Engineer: A tryptophan on one of the target's helices stands out at this site, with a tyrosine and several lysines nearby. The target is a DUF6455 domain-containing protein from Rhodobacterales.

Its sequence is: MKPLGDRKQHYWLVKQMAKATGADVVGAHASGRLAQSDWANLVQTCRECDWSEGCQRWLHTNPKASDAPASCPNCDRFAALQAV

The starting minibinder, 93 residues long, is: MNLGKKKVKVESEEEIRDVVDEVVDEFYMEIGFVFMIIAETNNEEEGKEAAKKLIVRLLKERIIGFDERIERIVEEIAEEILEEMLREERKDS

Folding the sequences together gives this model.
């Protein structure tokens, strides 16, 4: 059994990735496309990730990007949250 | 019985702070979400107030004999924590 990543650290990693990739979390919530439980699931998935050090390095060098890297387990979810 | 956690008895402000810190850590995602949504929709002060009210509600469910004195202490601690969260958010801009 591997330890889960820290809750606060991964909350901020998810927020940083959403910002970097242009995911519109507030708009998705307002339109009913993202509930609070969906947000919690993004963070939980991030806490289970084995690539967290790589994620932190990537975010440091990519404050803005078209997409999250494929190594991010939430990459498809962030893409779905981008404004059209 | 909320969320399966056992209520605790507190006797000092230090004990209250420990419980607040534990609850805020446990519900960090929910507190942060409320804060973020209201701050972006309305403004940061209203977001902070909504998050603080959520923290108070959570502590009412956790602390045995939750009264007005404990509520005031919880509100003060929550304010400190929420101001720290705002400072963390601003470091990335």

How do they meet?

Analyst: The binder's first helix runs across the target's Tyr11, Trp12 and Trp39, while its third helix reaches Trp12, Lys15 and Gln16. All structures here, and all verdicts on binding, are computed rather than measured.

Engineer: With the start as the working design, what does valine in place of Tyr28 do?

Analyst: Predicted binding is reduced. From the first helix, Tyr28 lies against the target's Lys8, Tyr11 and Trp12 and hydrogen-bonds to Trp12. Valine probably lacks the reach to do the same, though the variant cannot be placed reliably on the target.

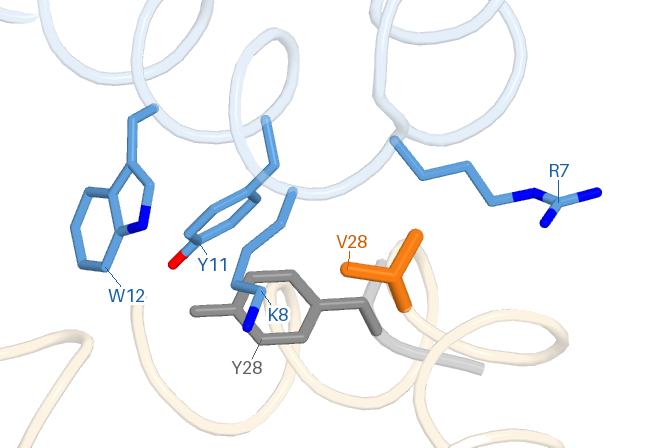
Valine (orange) in place of the binder's Tyr28 (gray), with the target's Arg7, Lys8, Tyr11 and Trp12 in blue. Only one of the repeated predictions is pictured each time, with dashes for its possible hydrogen bonds; some don't hold up in repeat predictions, and the text doesn't count them.

Engineer: And asparagine in place of Phe33?

Analyst: That design is predicted to bind more weakly. Phe33, also on the first helix, nestles among the target's His29, Leu34, Gln36 and Trp39. The new arrangement is uncertain, but a small polar amide seems a poor substitute for a ring there.

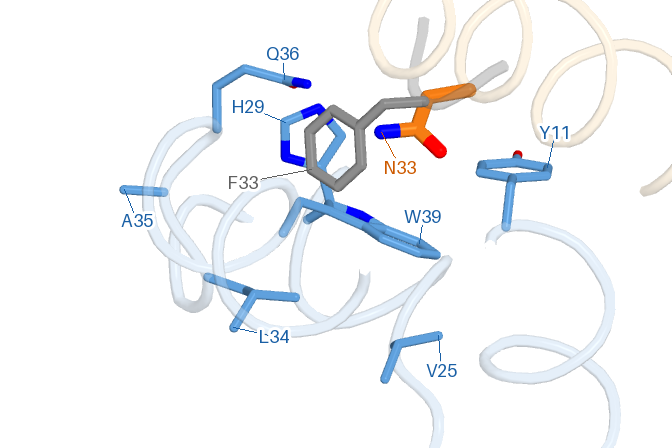
Asparagine in place of Phe33, near the target's His29, Leu34, Gln36 and Trp39.

Engineer: What about arginine in place of Phe33, with valine in place of Glu40?

Analyst: Predicted binding is greatly reduced, and no dependable complex emerges. Arginine would bring charge into the ring's largely nonpolar niche, while valine may alter the contact Glu40 makes with the target's Val26. Their shares of the loss cannot be separated.

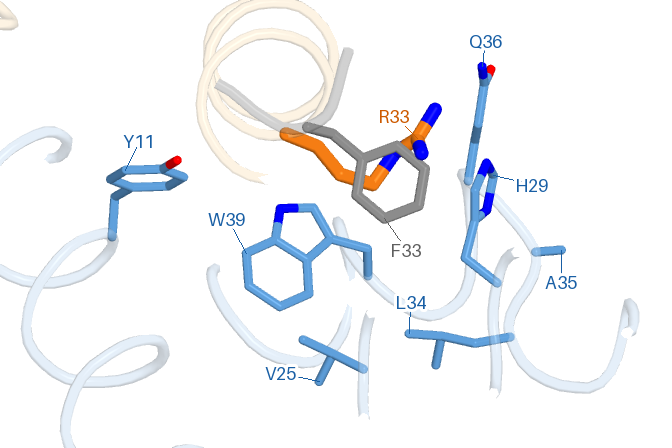
Arginine in place of Phe33, with the target's His29, Leu34, Gln36 and Trp39.

Engineer: How does leucine in place of Glu88 fare?

Analyst: Predicted binding is essentially unchanged. Either side chain rests against the target's Trp12 from the third helix, so a more hydrophobic one apparently adds little. Glu88 stays.

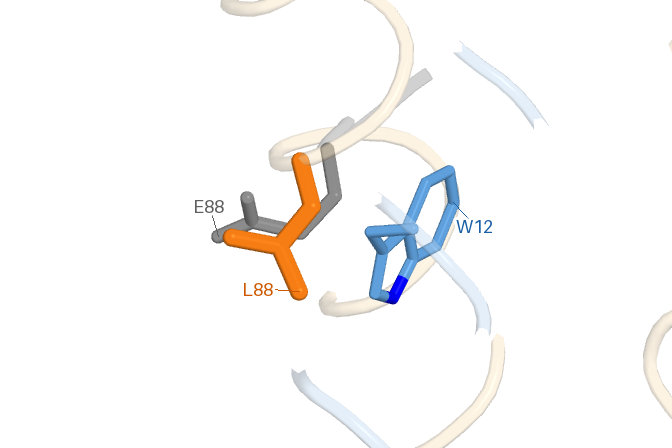
Leucine in place of Glu88, beside the target's Trp12.

Engineer: Suppose the binder has aspartate in place of Met36 and phenylalanine in place of Glu40.

Analyst: It is predicted to bind far more weakly. On the first helix, Met36 touches the target's Lys15 and Trp39, and Glu40 touches Val26. A short, charged aspartate may suit Trp39 poorly, or phenylalanine may crowd Val26, but there is no trustworthy pose to check. The start remains the working design.

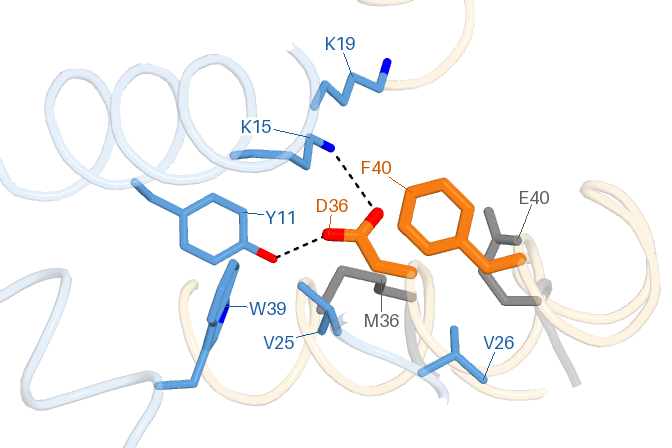
Aspartate in place of Met36 and phenylalanine in place of Glu40, near the target's Lys15, Val25, Val26 and Trp39.

Engineer: What comes of histidine in place of Asp92?

Analyst: Predicted binding is improved, and this becomes the working design. At the end of the third helix, both residues touch and hydrogen-bond to the target's Gln16, and both make a backbone hydrogen bond with Lys19. Those matching contacts leave the gain unexplained.

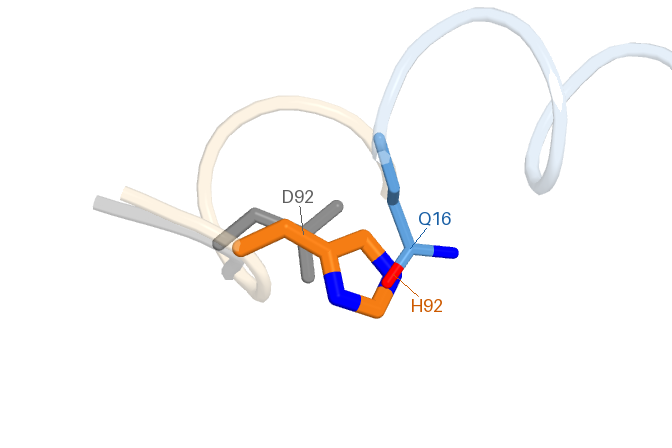
Histidine in place of Asp92, beside the target's Gln16.

Engineer: Then asparagine in place of His92?

Analyst: Predicted binding is about the same, so His92 stays. Asparagine's amide keeps the hydrogen bond to the target's Gln16, though the backbone bond with Lys19 goes. Elsewhere, the binder's Asp25 gains contact with Lys8, while its Met36 leaves Val25 and its Met85 leaves Trp12.

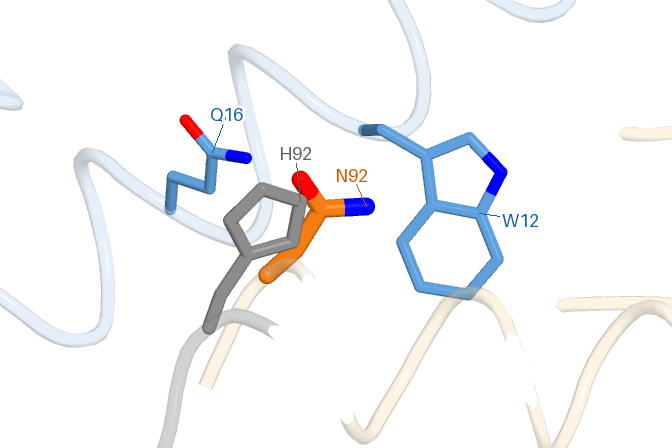
Asparagine in place of His92, with the target's Trp12 and Gln16.

Engineer: What does leucine in place of Met36 do?

Analyst: The design is predicted to bind more weakly. In the working design, methionine touches the target's Val25 and Trp39, whereas leucine touches Lys15 and Val25. The shorter, branched chain seems unable to reach Trp39, and a new contact between the binder's His92 and Trp12 does not compensate.

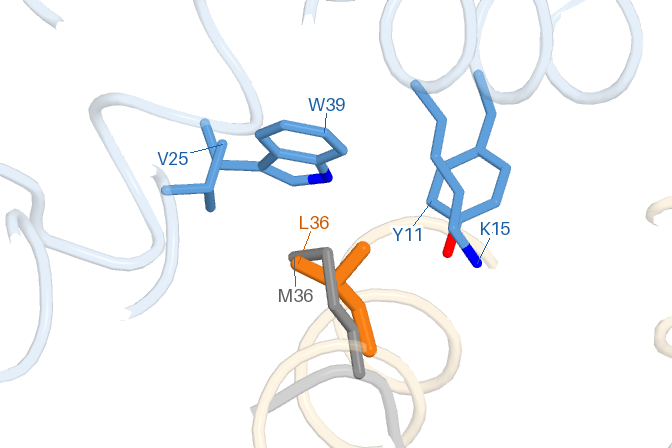
Leucine in place of Met36, among the target's Tyr11, Lys15, Val25 and Trp39.

Engineer: How about tyrosine in place of Glu89, with asparagine in place of His92?

Analyst: This design is predicted to bind more tightly, and both replacements carry forward. On the third helix, Tyr89 keeps glutamate's contact with the target's Trp12 and trades a salt bridge with Lys15 for packing against it. Asn92 touches Trp12 and Gln16, with a backbone hydrogen bond to Lys15 replacing histidine's bonds to Gln16 and Lys19.

Elsewhere, the binder's Met36 shifts from Val25 to Lys15, its Phe33 and Ser93 gain hydrogen bonds to Tyr11 and Lys15 respectively, and its Asp25 loses a backbone bond to Arg7. Since asparagine alone makes little difference, tyrosine probably supplies the gain, perhaps by laying its ring against the tryptophan and the lysine's hydrocarbon stem.

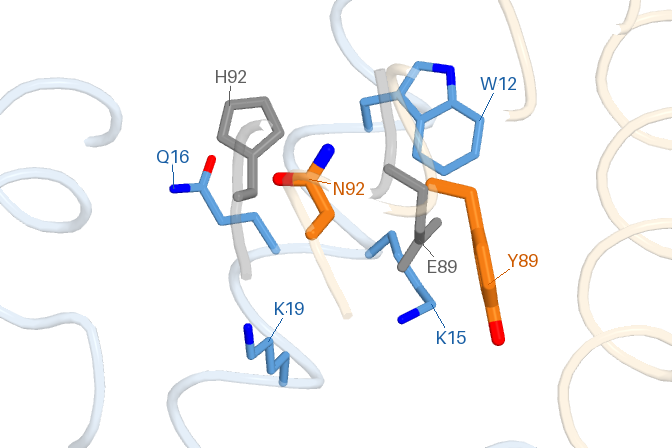
Tyrosine in place of Glu89 and asparagine in place of His92, with the target's Trp12, Lys15, Gln16 and Lys19.

Engineer: And glutamine in place of Phe33?

Analyst: Predicted binding is sharply reduced. Phenylalanine sits among the target's His29, Leu34, Gln36 and Trp39 and makes a backbone hydrogen bond with Tyr11. The variant's placement is unresolved, but a flexible polar chain presumably cannot supply the ring's broad nonpolar face.

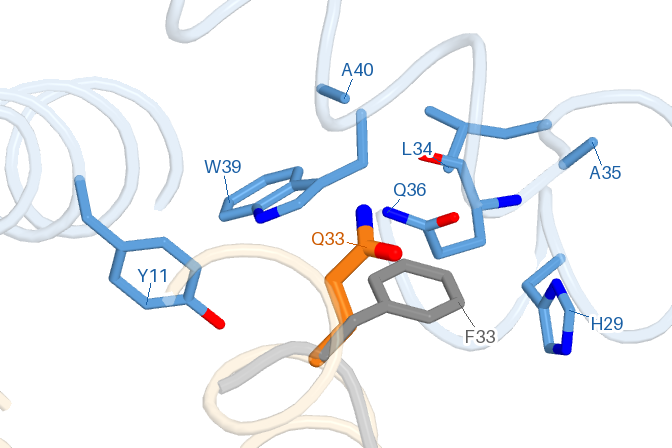
Glutamine in place of Phe33, laid onto the earlier design's pose, near the target's His29, Leu34, Gln36 and Trp39.

Engineer: What of tryptophan in place of Glu26, plus isoleucine in place of Gly32?

Analyst: That design is predicted to bind much more weakly. Both positions are on the first helix. Glu26 only grazes the target's Arg7, and tryptophan finds no lasting partner. Gly32 has a backbone hydrogen bond to Tyr11, whereas isoleucine presses against Tyr11 and Trp12.

The binder's Tyr28 loses its Tyr11 contact and Trp12 hydrogen bond, and its Phe33 loses the bond to Tyr11, although its Asp25, Met29 and Met36 gain contacts. Bulk at position 32 may disturb a close fit, but neither replacement appears alone.

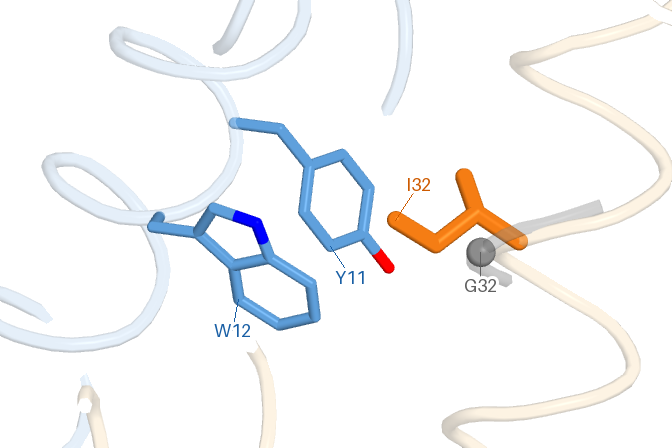
Isoleucine in place of Gly32, beside the target's Tyr11 and Trp12.

Engineer: What happens with proline in place of Met29?

Analyst: Predicted binding is greatly improved, and proline joins the working design. Methionine touches the target's Arg7, Ala40 and Val43, while proline keeps only Ala40 and Val43. The binder's Phe33 gains contact with Ala35 and its Asn92 hydrogen-bonds to Gln16, as the bonds from Phe33 to Tyr11 and Ser93 to Lys15 disappear.

Proline usually strains a helix. Here its compact ring, or a bend in the first helix, may seat the binder better, but the contacts alone do not explain so large a gain.

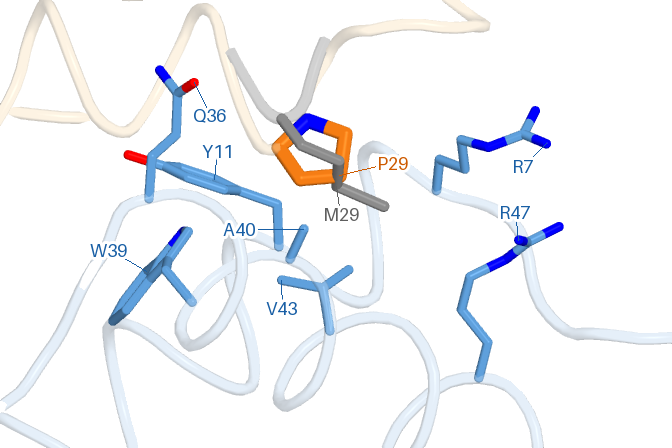
Proline in place of Met29, near the target's Arg7, Trp39, Ala40 and Val43.

Engineer: And glycine in place of Asp25?

Analyst: That leaves predicted binding about level, so Asp25 stays. This first-helix aspartate forms a salt bridge with the target's Arg7 but also lies near the negatively charged Asp6. Glycine merely brushes Arg7, which the binder's Pro29 now touches. The lost attraction and lost repulsion may cancel.

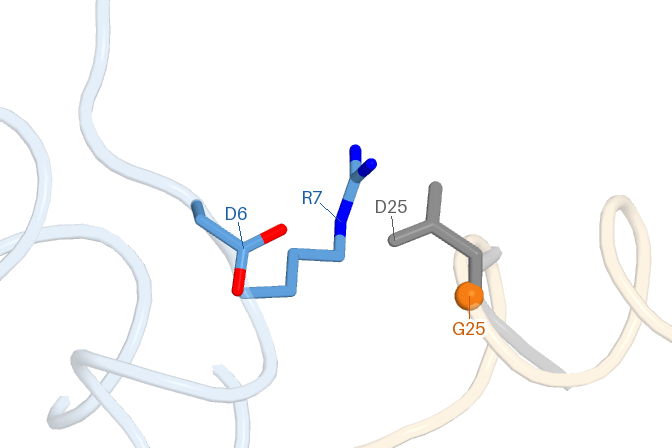
Glycine in place of Asp25, with the target's Asp6 and Arg7.

Engineer: How does leucine in place of Gly32 fare alongside leucine in place of Glu84?

Analyst: Predicted binding is heavily reduced. Leu32 leans on the target's Tyr11 without glycine's backbone hydrogen bond. On the third helix, Leu84 gives up a salt bridge with Lys8 and makes no steady contact. The binder's Pro29 also leaves Ala40, and its Met85 and Glu88 leave Trp12. Crowding at position 32 is again plausible, though the missing salt bridge may contribute.

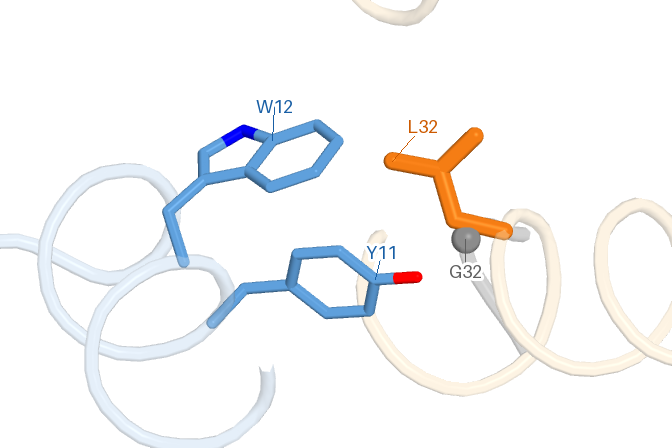
Leucine in place of Gly32, beside the target's Tyr11 and Trp12.

Engineer: What about valine in place of Phe33?

Analyst: It is predicted to bind far more weakly. Valine retains the target's Gln36 and Trp39 but misses His29, Leu34 and Ala35. The binder's Ile37, Met85 and Asn92 also lose packing against Val26, Trp12 and Gln16 respectively, while its Met36 gains Val25. Nonpolar character alone seems insufficient, so the ring's size and shape probably matter too.

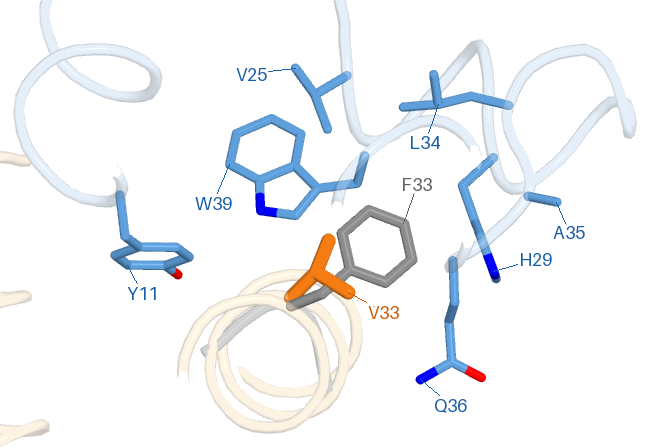
Valine in place of Phe33, among the target's His29, Leu34, Ala35, Gln36 and Trp39.

Engineer: And arginine in place of Asp25?

Analyst: Predicted binding is effectively unchanged, and the working design stands. The salt bridge to the target's Arg7 gives way to a glancing contact, and the like-charge pairing with Asp6 goes. The binder's Pro29 trades Ala40 for Arg7, and its Asn92 loses the backbone bond to Lys15. As with glycine, the salt bridge looks dispensable.

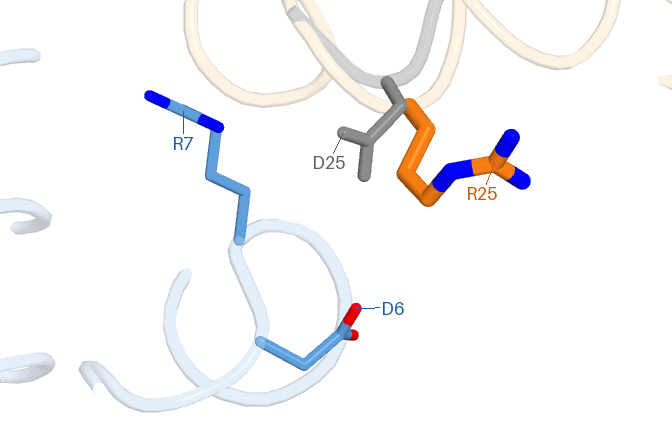
Arginine in place of Asp25, with the target's Asp6 and Arg7.

Engineer: What follows from phenylalanine in place of Tyr28, with lysine in place of Glu30?

Analyst: Predicted binding is reduced. Phenylalanine still meets the target's Lys8 and Tyr11 but loses both the packing and the hydrogen bond with Trp12. Nearby on the first helix, Lys30 keeps glutamate's contact with Gln36 but not its backbone hydrogen bond, and the binder's Glu84 loses its salt bridge to Lys8. Tyrosine's hydroxyl may matter, although the charge reversal could also be responsible.

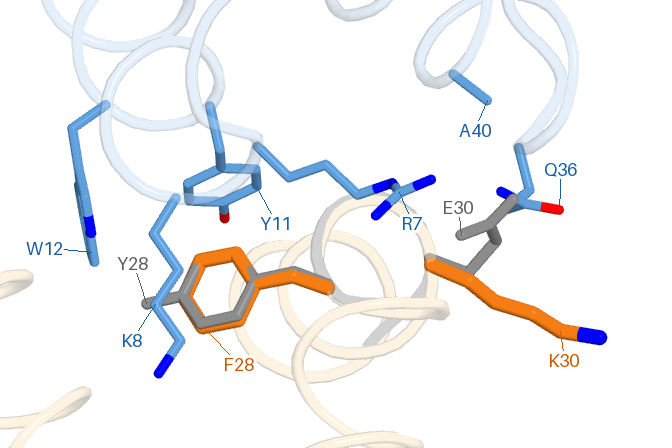
Phenylalanine in place of Tyr28 and lysine in place of Glu30, near the target's Lys8, Tyr11, Trp12 and Gln36.

Engineer: Which design ranks highest overall?

Analyst: The one with proline in place of Met29, tyrosine in place of Glu89 and asparagine in place of Asp92. It is predicted to bind far more tightly than the start, with a confidently modelled interface.

Its sequence is: MNLGKKKVKVESEEEIRDVVDEVVDEFYPEIGFVFMIIAETNNEEEGKEAAKKLIVRLLKERIIGFDERIERIVEEIAEEILEEMLREYRKNS

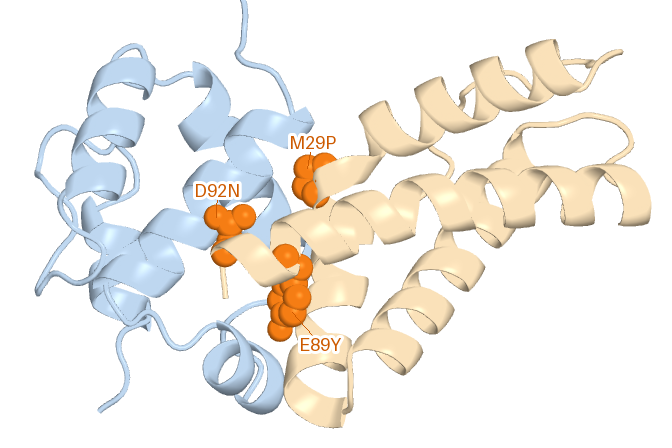
The whole final complex, with the target pale blue, the binder pale orange and the side chains that differ from the start as orange spheres.

Engineer: So what does this target want from a binder?

Analyst: On the binder's first helix, the predictions favor phenylalanine at 33 for the niche between the target's His29 and Trp39, tyrosine at 28 against Tyr11 and Trp12, flexible methionine at 36 reaching Trp39, and compact proline at 29 against Ala40 and Val43. On the third helix, they favor tyrosine at 89 beside Trp12 and Lys15, and histidine or asparagine at 92 near Gln16. Binder positions 25 and 88 appear tolerant.

They argue against small, polar or charged residues at 33, valine at 28 and leucine at 36. Glycine looks safest at 32, close to the target's Tyr11, although the evidence against bulk there comes only from paired replacements.